# Designing a minibinder for a gamma-butyrobetaine hydroxylase-like domain

The target is a gamma-butyrobetaine hydroxylase-like N-terminal domain-containing protein.

Target sequence: MTTSTPNVTDLKLKRKSRILEISFDNGEQYQLTCEMLRVYSPSAEVHGHGNPKLVTHKKNVNITRIEPVGNYAVKIVFDDGHDTGLFSWQVLYDLATHQVELWEKYLARLRAEKASREPLIAMNIKYN

Starting binder: GVDVEALMAEYEVLPIVLDDDEPKVVPLILARRDGSAPARPAEFRFASEREADRFVREVRRLRALQAQ

Predicted structure:
Amino acid sequence: MTTSTPNVTDLKLKRKSRILEISFDNGEQYQLTCEMLRVYSPSAEVHGHGNPKLVTHKKNVNITRIEPVGNYAVKIVFDDGHDTGLFSWQVLYDLATHQVELWEKYLARLRAEKASREPLIAMNIKYN
Amino acid sequence: GVDVEALMAEYEVLPIVLDDDEPKVVPLILARRDGSAPARPAEFRFASEREADRFVREVRRLRALQAQ
Repeated sequence: MTTSTPNVTDLKLKRKSRILEISFDNGEQYQLTCEMLRVYSPSAEVHGHGNPKLVTHKKNVNITRIEPVGNYAVKIVFDDGHDTGLFSWQVLYDLATHQVELWEKYLARLRAEKASREPLIAMNIKYN
Repeated sequence: GVDVEALMAEYEVLPIVLDDDEPKVVPLILARRDGSAPARPAEFRFASEREADRFVREVRRLRALQAQ
């Protein structure tokens, strides 16, 4: 039995809260942070050769543009310049429905590697 | 005015893409129902947020009817 993916009907970018709200044609609605979308962006640059690269310092990232790709996916362009992530309806639904588990795994990896979500704020810090 | 029934007779509206910093702008992703071209964005700009909201409600209403 194959698993069917519901189609996205609505995307609402909430810029102040850095949330993408996603509605599916099965009546379900989810909110994903821009950071989570950036961290789990399905691109070769994020996944690296054989081992997923840990994405850090993206707590305040926002989406600048959402572009259609075919009939069943969007490219999401982030304000840090990342524009290579292709988000199919299946990718979006998988992230939305597993977001709690995926986020906890991300946080655990940050702790294990002693890495930070905080932006790289360089102006006044770089003299220390 | 935009004739939403005529638009949606020719195009399937994939996601409605909204930006809460642009309440008068409704970008849609449109796919021709005859399959003759890939999906493309179309941006609809209104004089007021009320008009944009009315447009969005009509798109959602017609999409729901077409899904029956």

Nothing here was tested at the bench; every structure and every change in binding is a model's prediction.

## The second helix and the first strand

The binder's R63, on its second helix, rests against target T9, hydrogen-bonds to that residue's backbone and forms a salt bridge with target D10. Should R63K be avoided? Yes, predicted binding drops sharply from the starting design. The model no longer places the binder with confidence. Lysine keeps the charge, but probably cannot bridge both partners as arginine's broad guanidinium group does.

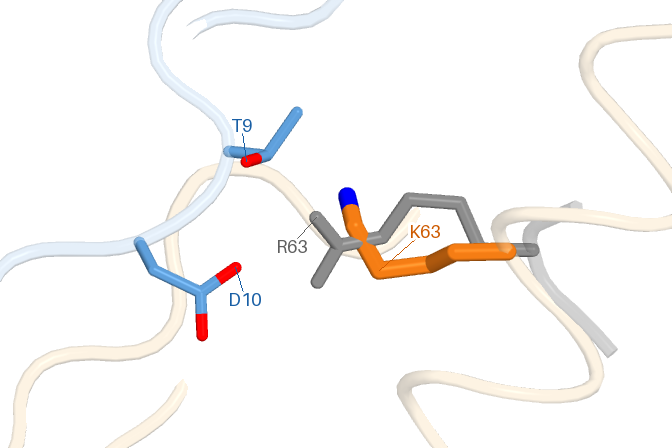
R63K beside target T9 and D10, with the old side chain gray, the new one orange and target residues blue. Here and below, any dashes link polar atoms that lie close in one sampled model; some don't hold up in repeat predictions, and the text doesn't count them.

P15, in the binder's first strand, lies against target V8, T9 and W89. What happens if we go with P15W? Predicted binding improves, and this design becomes the incumbent, the best so far and the basis for further mutations. Tryptophan touches target T9, P68, N71, V74 and W89, though binder V17 loses target L11 and I66. Covering more of this largely nonpolar patch may help, as may removing proline from a strand.

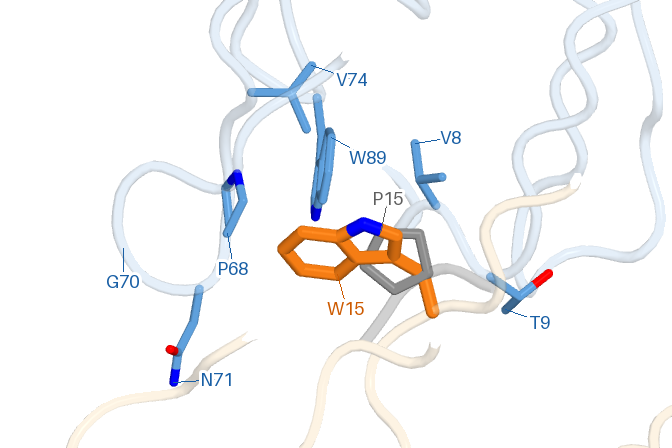
P15W among target V8, T9, P68, N71, V74 and W89.

Binder D19, at the end of that strand, leans on target R15 and forms a salt bridge with it. Is D19P stronger, weaker or unchanged? Much weaker, the model predicts, with no reliable bound arrangement. Proline removes the charge and constrains the backbone, and either could be responsible.

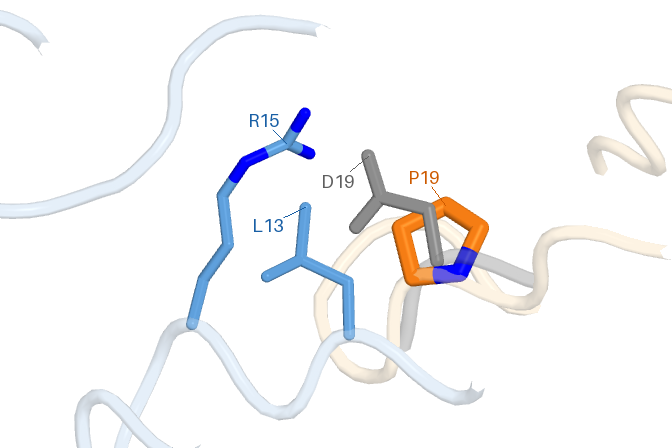
D19P near target L13 and R15.

Binder I16 makes backbone hydrogen bonds with target T9 and L11 while its side chain meets target D10. Does I16H weaken or strengthen binding? It weakens it greatly in the prediction. Histidine keeps the pairing and adds hydrogen bonds to target D10 and the T9 backbone. Elsewhere, binder V17 regains target L11 and binder W15 loses target N71. The new bonds may not repay the loss of a nonpolar side chain.

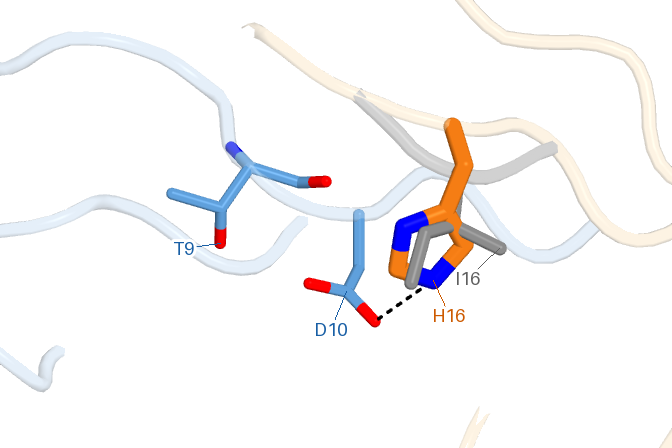
I16H beside target T9 and D10.

Binder L18 continues the backbone pairing, with target L11 and L13, and lies along target K12. Should we steer clear of L18F? Yes, binding is expected to drop. Phenylalanine keeps those contacts and reaches target D10, but binder P41 loses target P68. The rigid ring may shift how the binder sits.

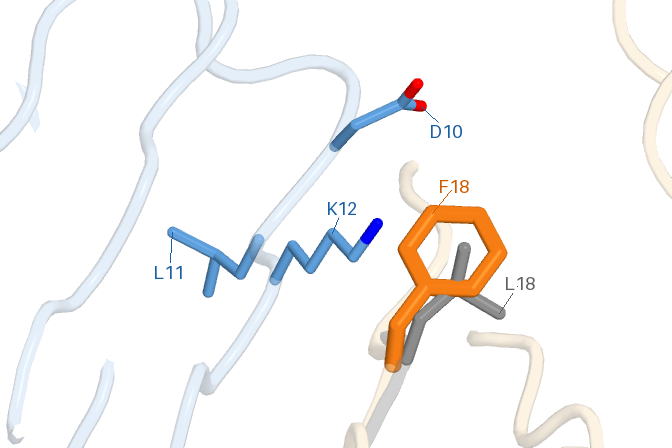
L18F with target D10, L11 and K12.

## The loops and their neighboring contacts

A39, in a binder loop, only grazes target G70 and N71. What does A39R do? Predicted binding gets weaker. Arginine presses against both residues, hydrogen-bonding to their backbones and to the N71 side chain, while binder L14 loses N71. The new contacts may come at the expense of a more useful one.

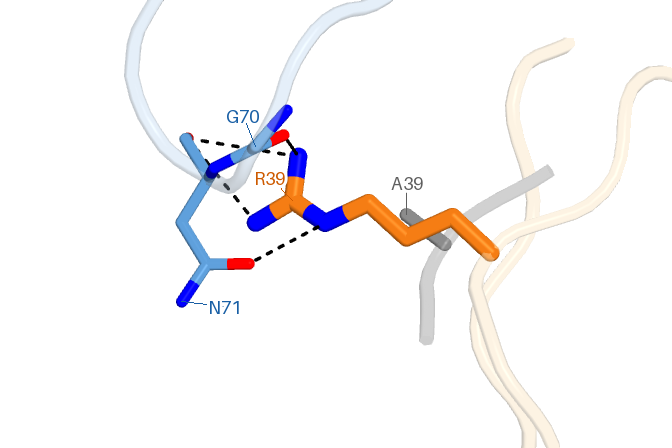
A39R next to target G70 and N71.

Just beyond the binder's first strand, D20 pairs its backbone with target L13, touches target K14 and hydrogen-bonds to the backbone of target R15. Is D20R a gain, a loss or no change? A large predicted loss, with the binder's placement now uncertain. Target K12, K14, R15 and K16 make this region positive, so replacing an acid with arginine probably brings repulsion.

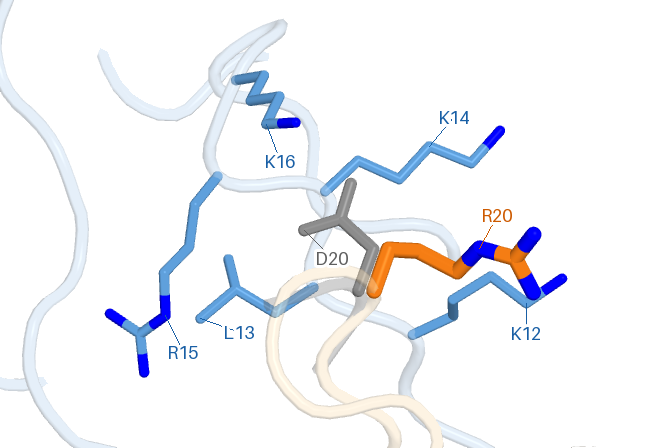
D20R beside the target stretch from K12 to K16.

Binder I16 and L18 pair with the target strand and touch its D10 and K12, while the loop residue D21 rests on target R15. Does I16L/L18V/D21E weaken or strengthen binding? Neither; the prediction is about steady and the incumbent stays. All three positions keep their contacts, though binder W15 loses target N71. These conservative mutations may each matter little, or they may cancel out.

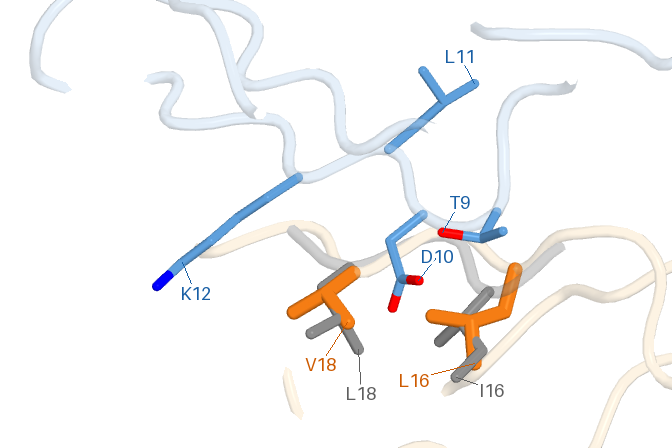
I16L and L18V along target T9, D10, L11 and K12.

Back on the helix, binder R63 still holds target T9 and D10. Is R63Y one to avoid? Yes, computed binding falls steeply, and no convincing complex emerges. Tyrosine cannot form the salt bridge. Together with the lysine result, this suggests that the site needs arginine's shape as well as its charge.

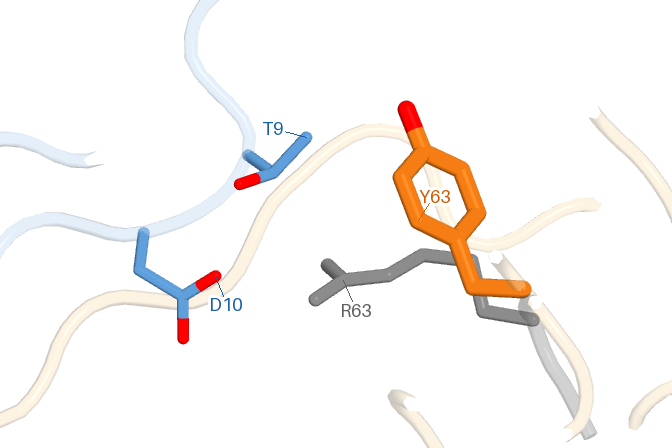
R63Y near target T9 and D10.

Binder D21 rests on target R15. What happens with D21E alone? Predicted binding improves, giving a new incumbent. Glutamate touches the same residue, so the contacts offer no clear explanation, though extra reach could help. The result hints that I16L/L18V offset this benefit in the earlier round.

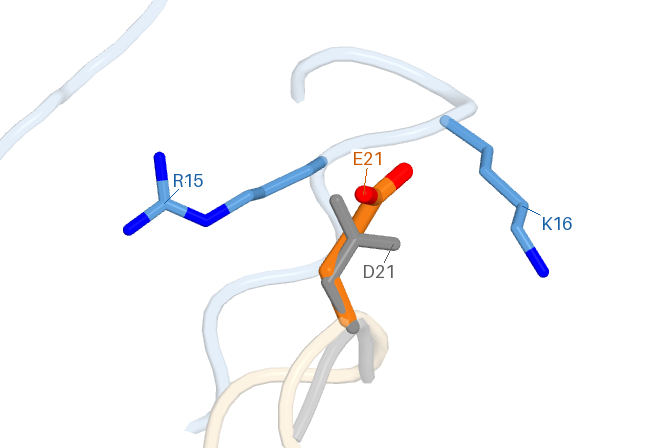
D21E near target R15 and K16.

In this incumbent, binder A39 just brushes target N71. Which bin does A39P belong in: stronger, weaker or no change? Weaker, according to the model. Proline makes the same faint contact, which leaves the loss unexplained, though a stiffer loop might fit less well here.

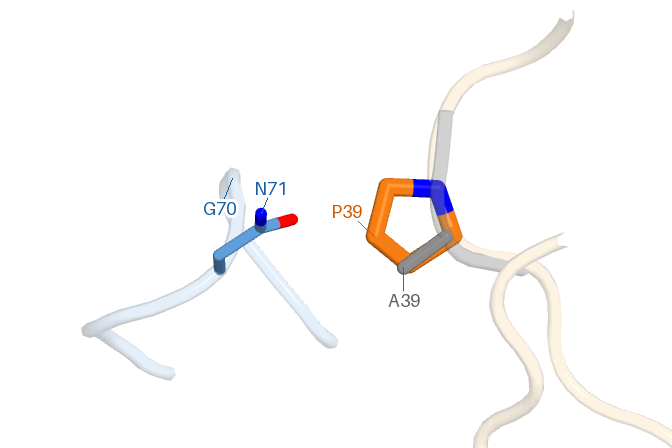
A39P beside target G70 and N71.

Binder W15 now covers target V8, T9, P68, N71, V74 and W89, binder A39 skims target N71, and binder E49, on the second helix, has no lasting target contact. Does W15V/A39P/E49P weaken or strengthen binding? It strengthens it greatly in the prediction, and all three mutations enter the incumbent.

V15 nestles against target V8, D10, L11 and W89, P39 settles onto target G70 and N71, and P49 stays off the target. Valine favors strands, and its smaller size may let the loop approach. No mutation can take sole credit, but A39P was unfavorable alone, so its effect may depend on its companions.

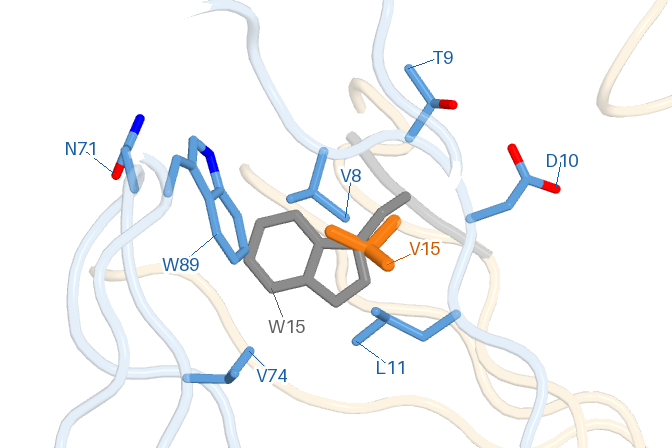
W15V among target V8, T9, D10, L11 and W89.

## The third strand and the wider sheet

A42, in the binder's third strand, makes no persistent contact with the target. Should A42T be avoided? Yes, predicted binding drops heavily. Threonine also stays off the target, yet binder V15 loses target D10 and L11, and binder I16 loses D10 too. The larger side chain may disturb the fold that positions the first strand.

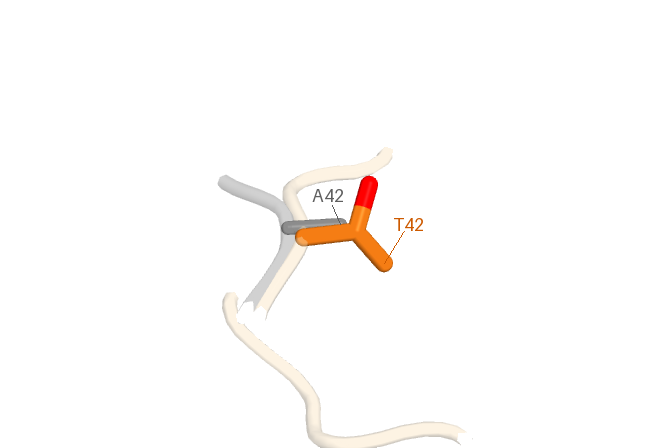
A42T, with no target residue close enough to draw.

Next door, binder P41 sits against target P68. What if we go with P41A? Binding is predicted to improve, and the incumbent takes on the mutation. Alanine scarcely reaches P68, so added contact is not the explanation. Removing proline may let the strand adopt a better shape.

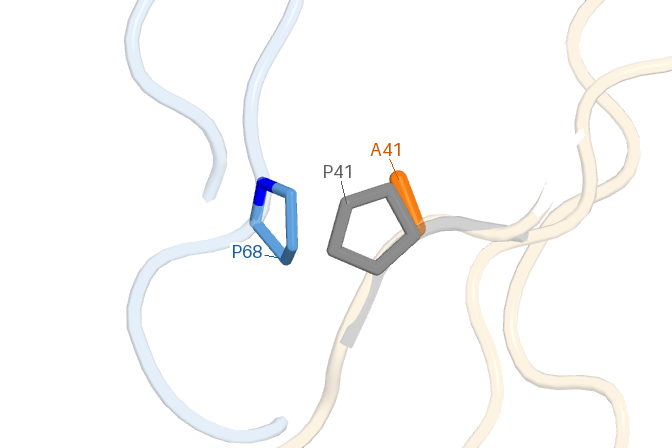
P41A opposite target P68.

Binder I16 pairs with target T9 and L11 and touches target D10, binder E21 meets target R15, and binder A41 grazes target P68. Is I16Y/E21D/A41I stronger, weaker or unchanged? The model expects weaker binding. Y16 and D21 keep the old contacts, D21 adds a salt bridge to target K16, I41 fits against P68, and binder V17 gains target I66. However, binder R63 lets go of target T9 and D10. Tyrosine may crowd it out, although this round cannot isolate the cause.

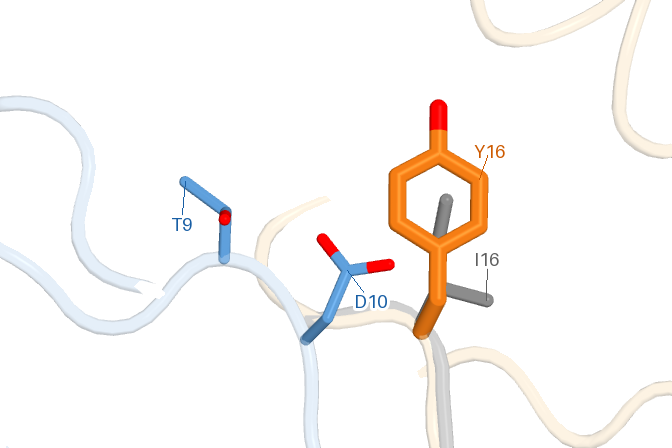
I16Y beside target T9 and D10.

L14, in the binder's first strand, touches target N71, while binder E21 rests on target R15 and binder R63 grips target T9 and D10. Does L14R/E21H/R63Y weaken or strengthen binding? It weakens predicted binding severely. R14 hydrogen-bonds to the N71 backbone, H21 stays on R15 and binder A41 closes on target P68. But Y63 has no stable target contact, and binder I16 loses D10. R63Y is the likeliest cause, given its earlier effect alone.

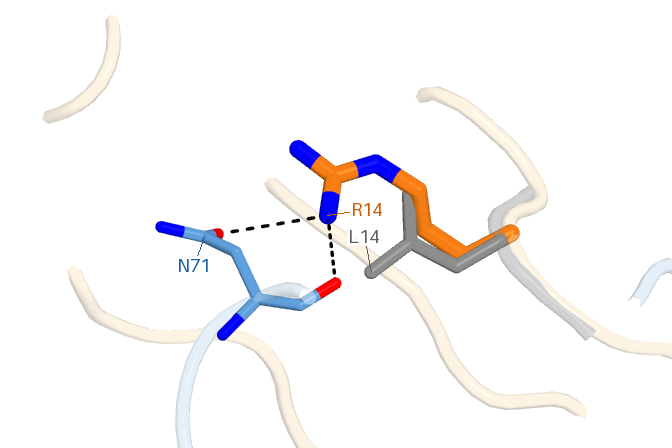
L14R next to target N71.

E43, in the binder's third strand, has no regular partner on the target. Should E43R be avoided? Not necessarily; it is about neutral in the model, and the incumbent stands. Arginine finds no partner either, which probably explains why the charge reversal is tolerated.

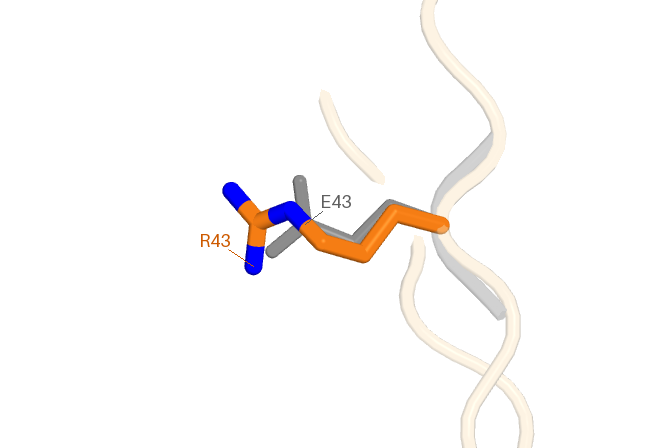
E43R, too far from the target for any of its residues to be drawn.

Binder L18 pairs with target L11 and L13 and touches target K12. I29, in the binder's second strand, contacts target P68, which binder R40 only brushes. What happens with L18M/I29L/R40V? Little changes in predicted binding, so the incumbent is kept. Each replacement preserves the old contacts, and binder P39 also reaches P68. Similar nonpolar side chains seem acceptable at 18 and 29, at least in this combination.

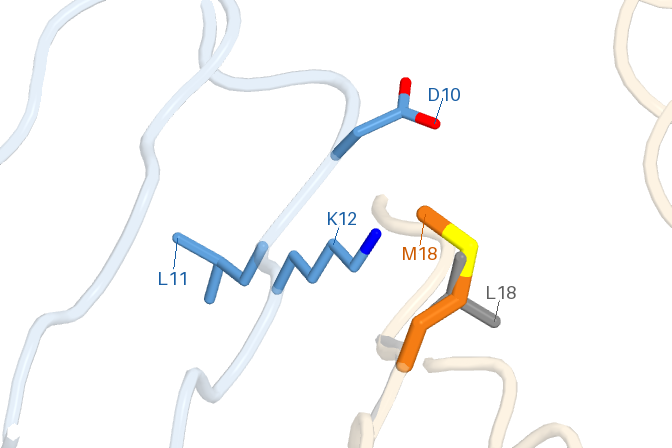
L18M with target D10, L11 and K12.

Binder E21 lies against target R15. Does E21Q count as stronger, weaker or no change? The model sees essentially no change, and E21 stays. Glutamine keeps the contact without the charge. Since glutamate outdid the shorter aspartate, length may matter more than charge here.

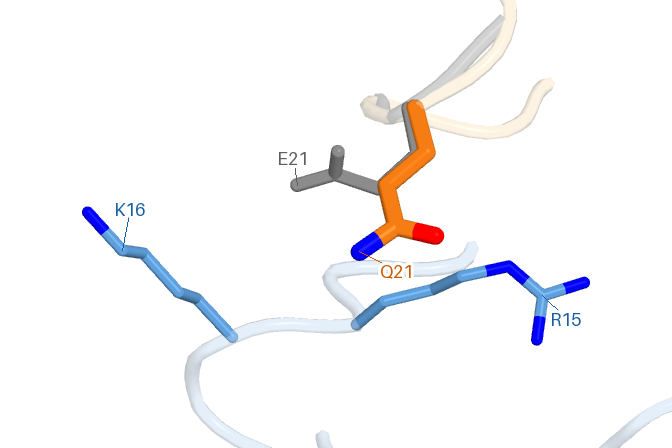
E21Q near target R15 and K16.

## The resulting design

The best design overall carries P15V/D21E/A39P/P41A/E49P. It has a confidently modelled interface and is predicted to bind far better than the start.

Final binder: GVDVEALMAEYEVLVIVLDDEEPKVVPLILARRDGSAPPRAAEFRFASPREADRFVREVRRLRALQAQ

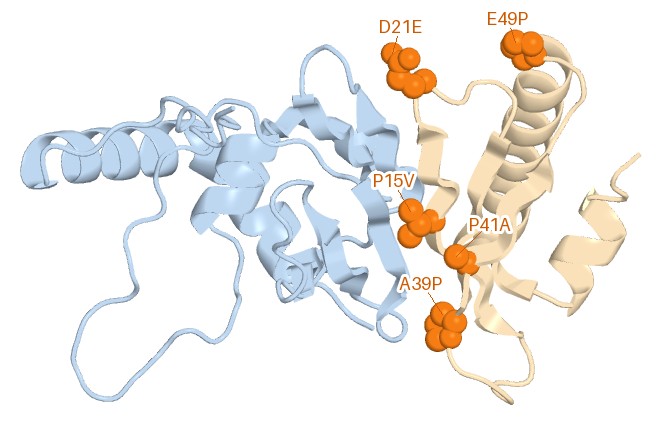
The final complex, with the target pale blue, the binder pale orange and side chains that differ from the start as orange spheres.

## What this target wants

The predictions favor a binder strand that pairs with target T9, L11 and L13 through the backbones of binder positions 16, 18 and 20. Aliphatic side chains suit 16 and 18, where designs with aromatic rings fared worse. Binder 15 favors a hydrophobic residue against target V8 and W89, with valine in the best combination.

Around this strand, the model prefers binder R63 on target T9 and D10, with binder R60 making another salt bridge to D10. It favors keeping the binder's D19 and D20 by the target's positive K14 and R15, followed by glutamate or glutamine at 21. The binder's L14, I29 and P39 cover target N71, P68 and G70, though P39 appears useful only in combination, and alanine is preferred at binder 41 and 42.

The predictions argue against replacing binder R63, even with lysine, and against proline at binder 19, arginine at 20 or 39, and threonine at 42. Extra hydrogen bonds alone are a poor guide, since several designs gained them while their predicted binding fell.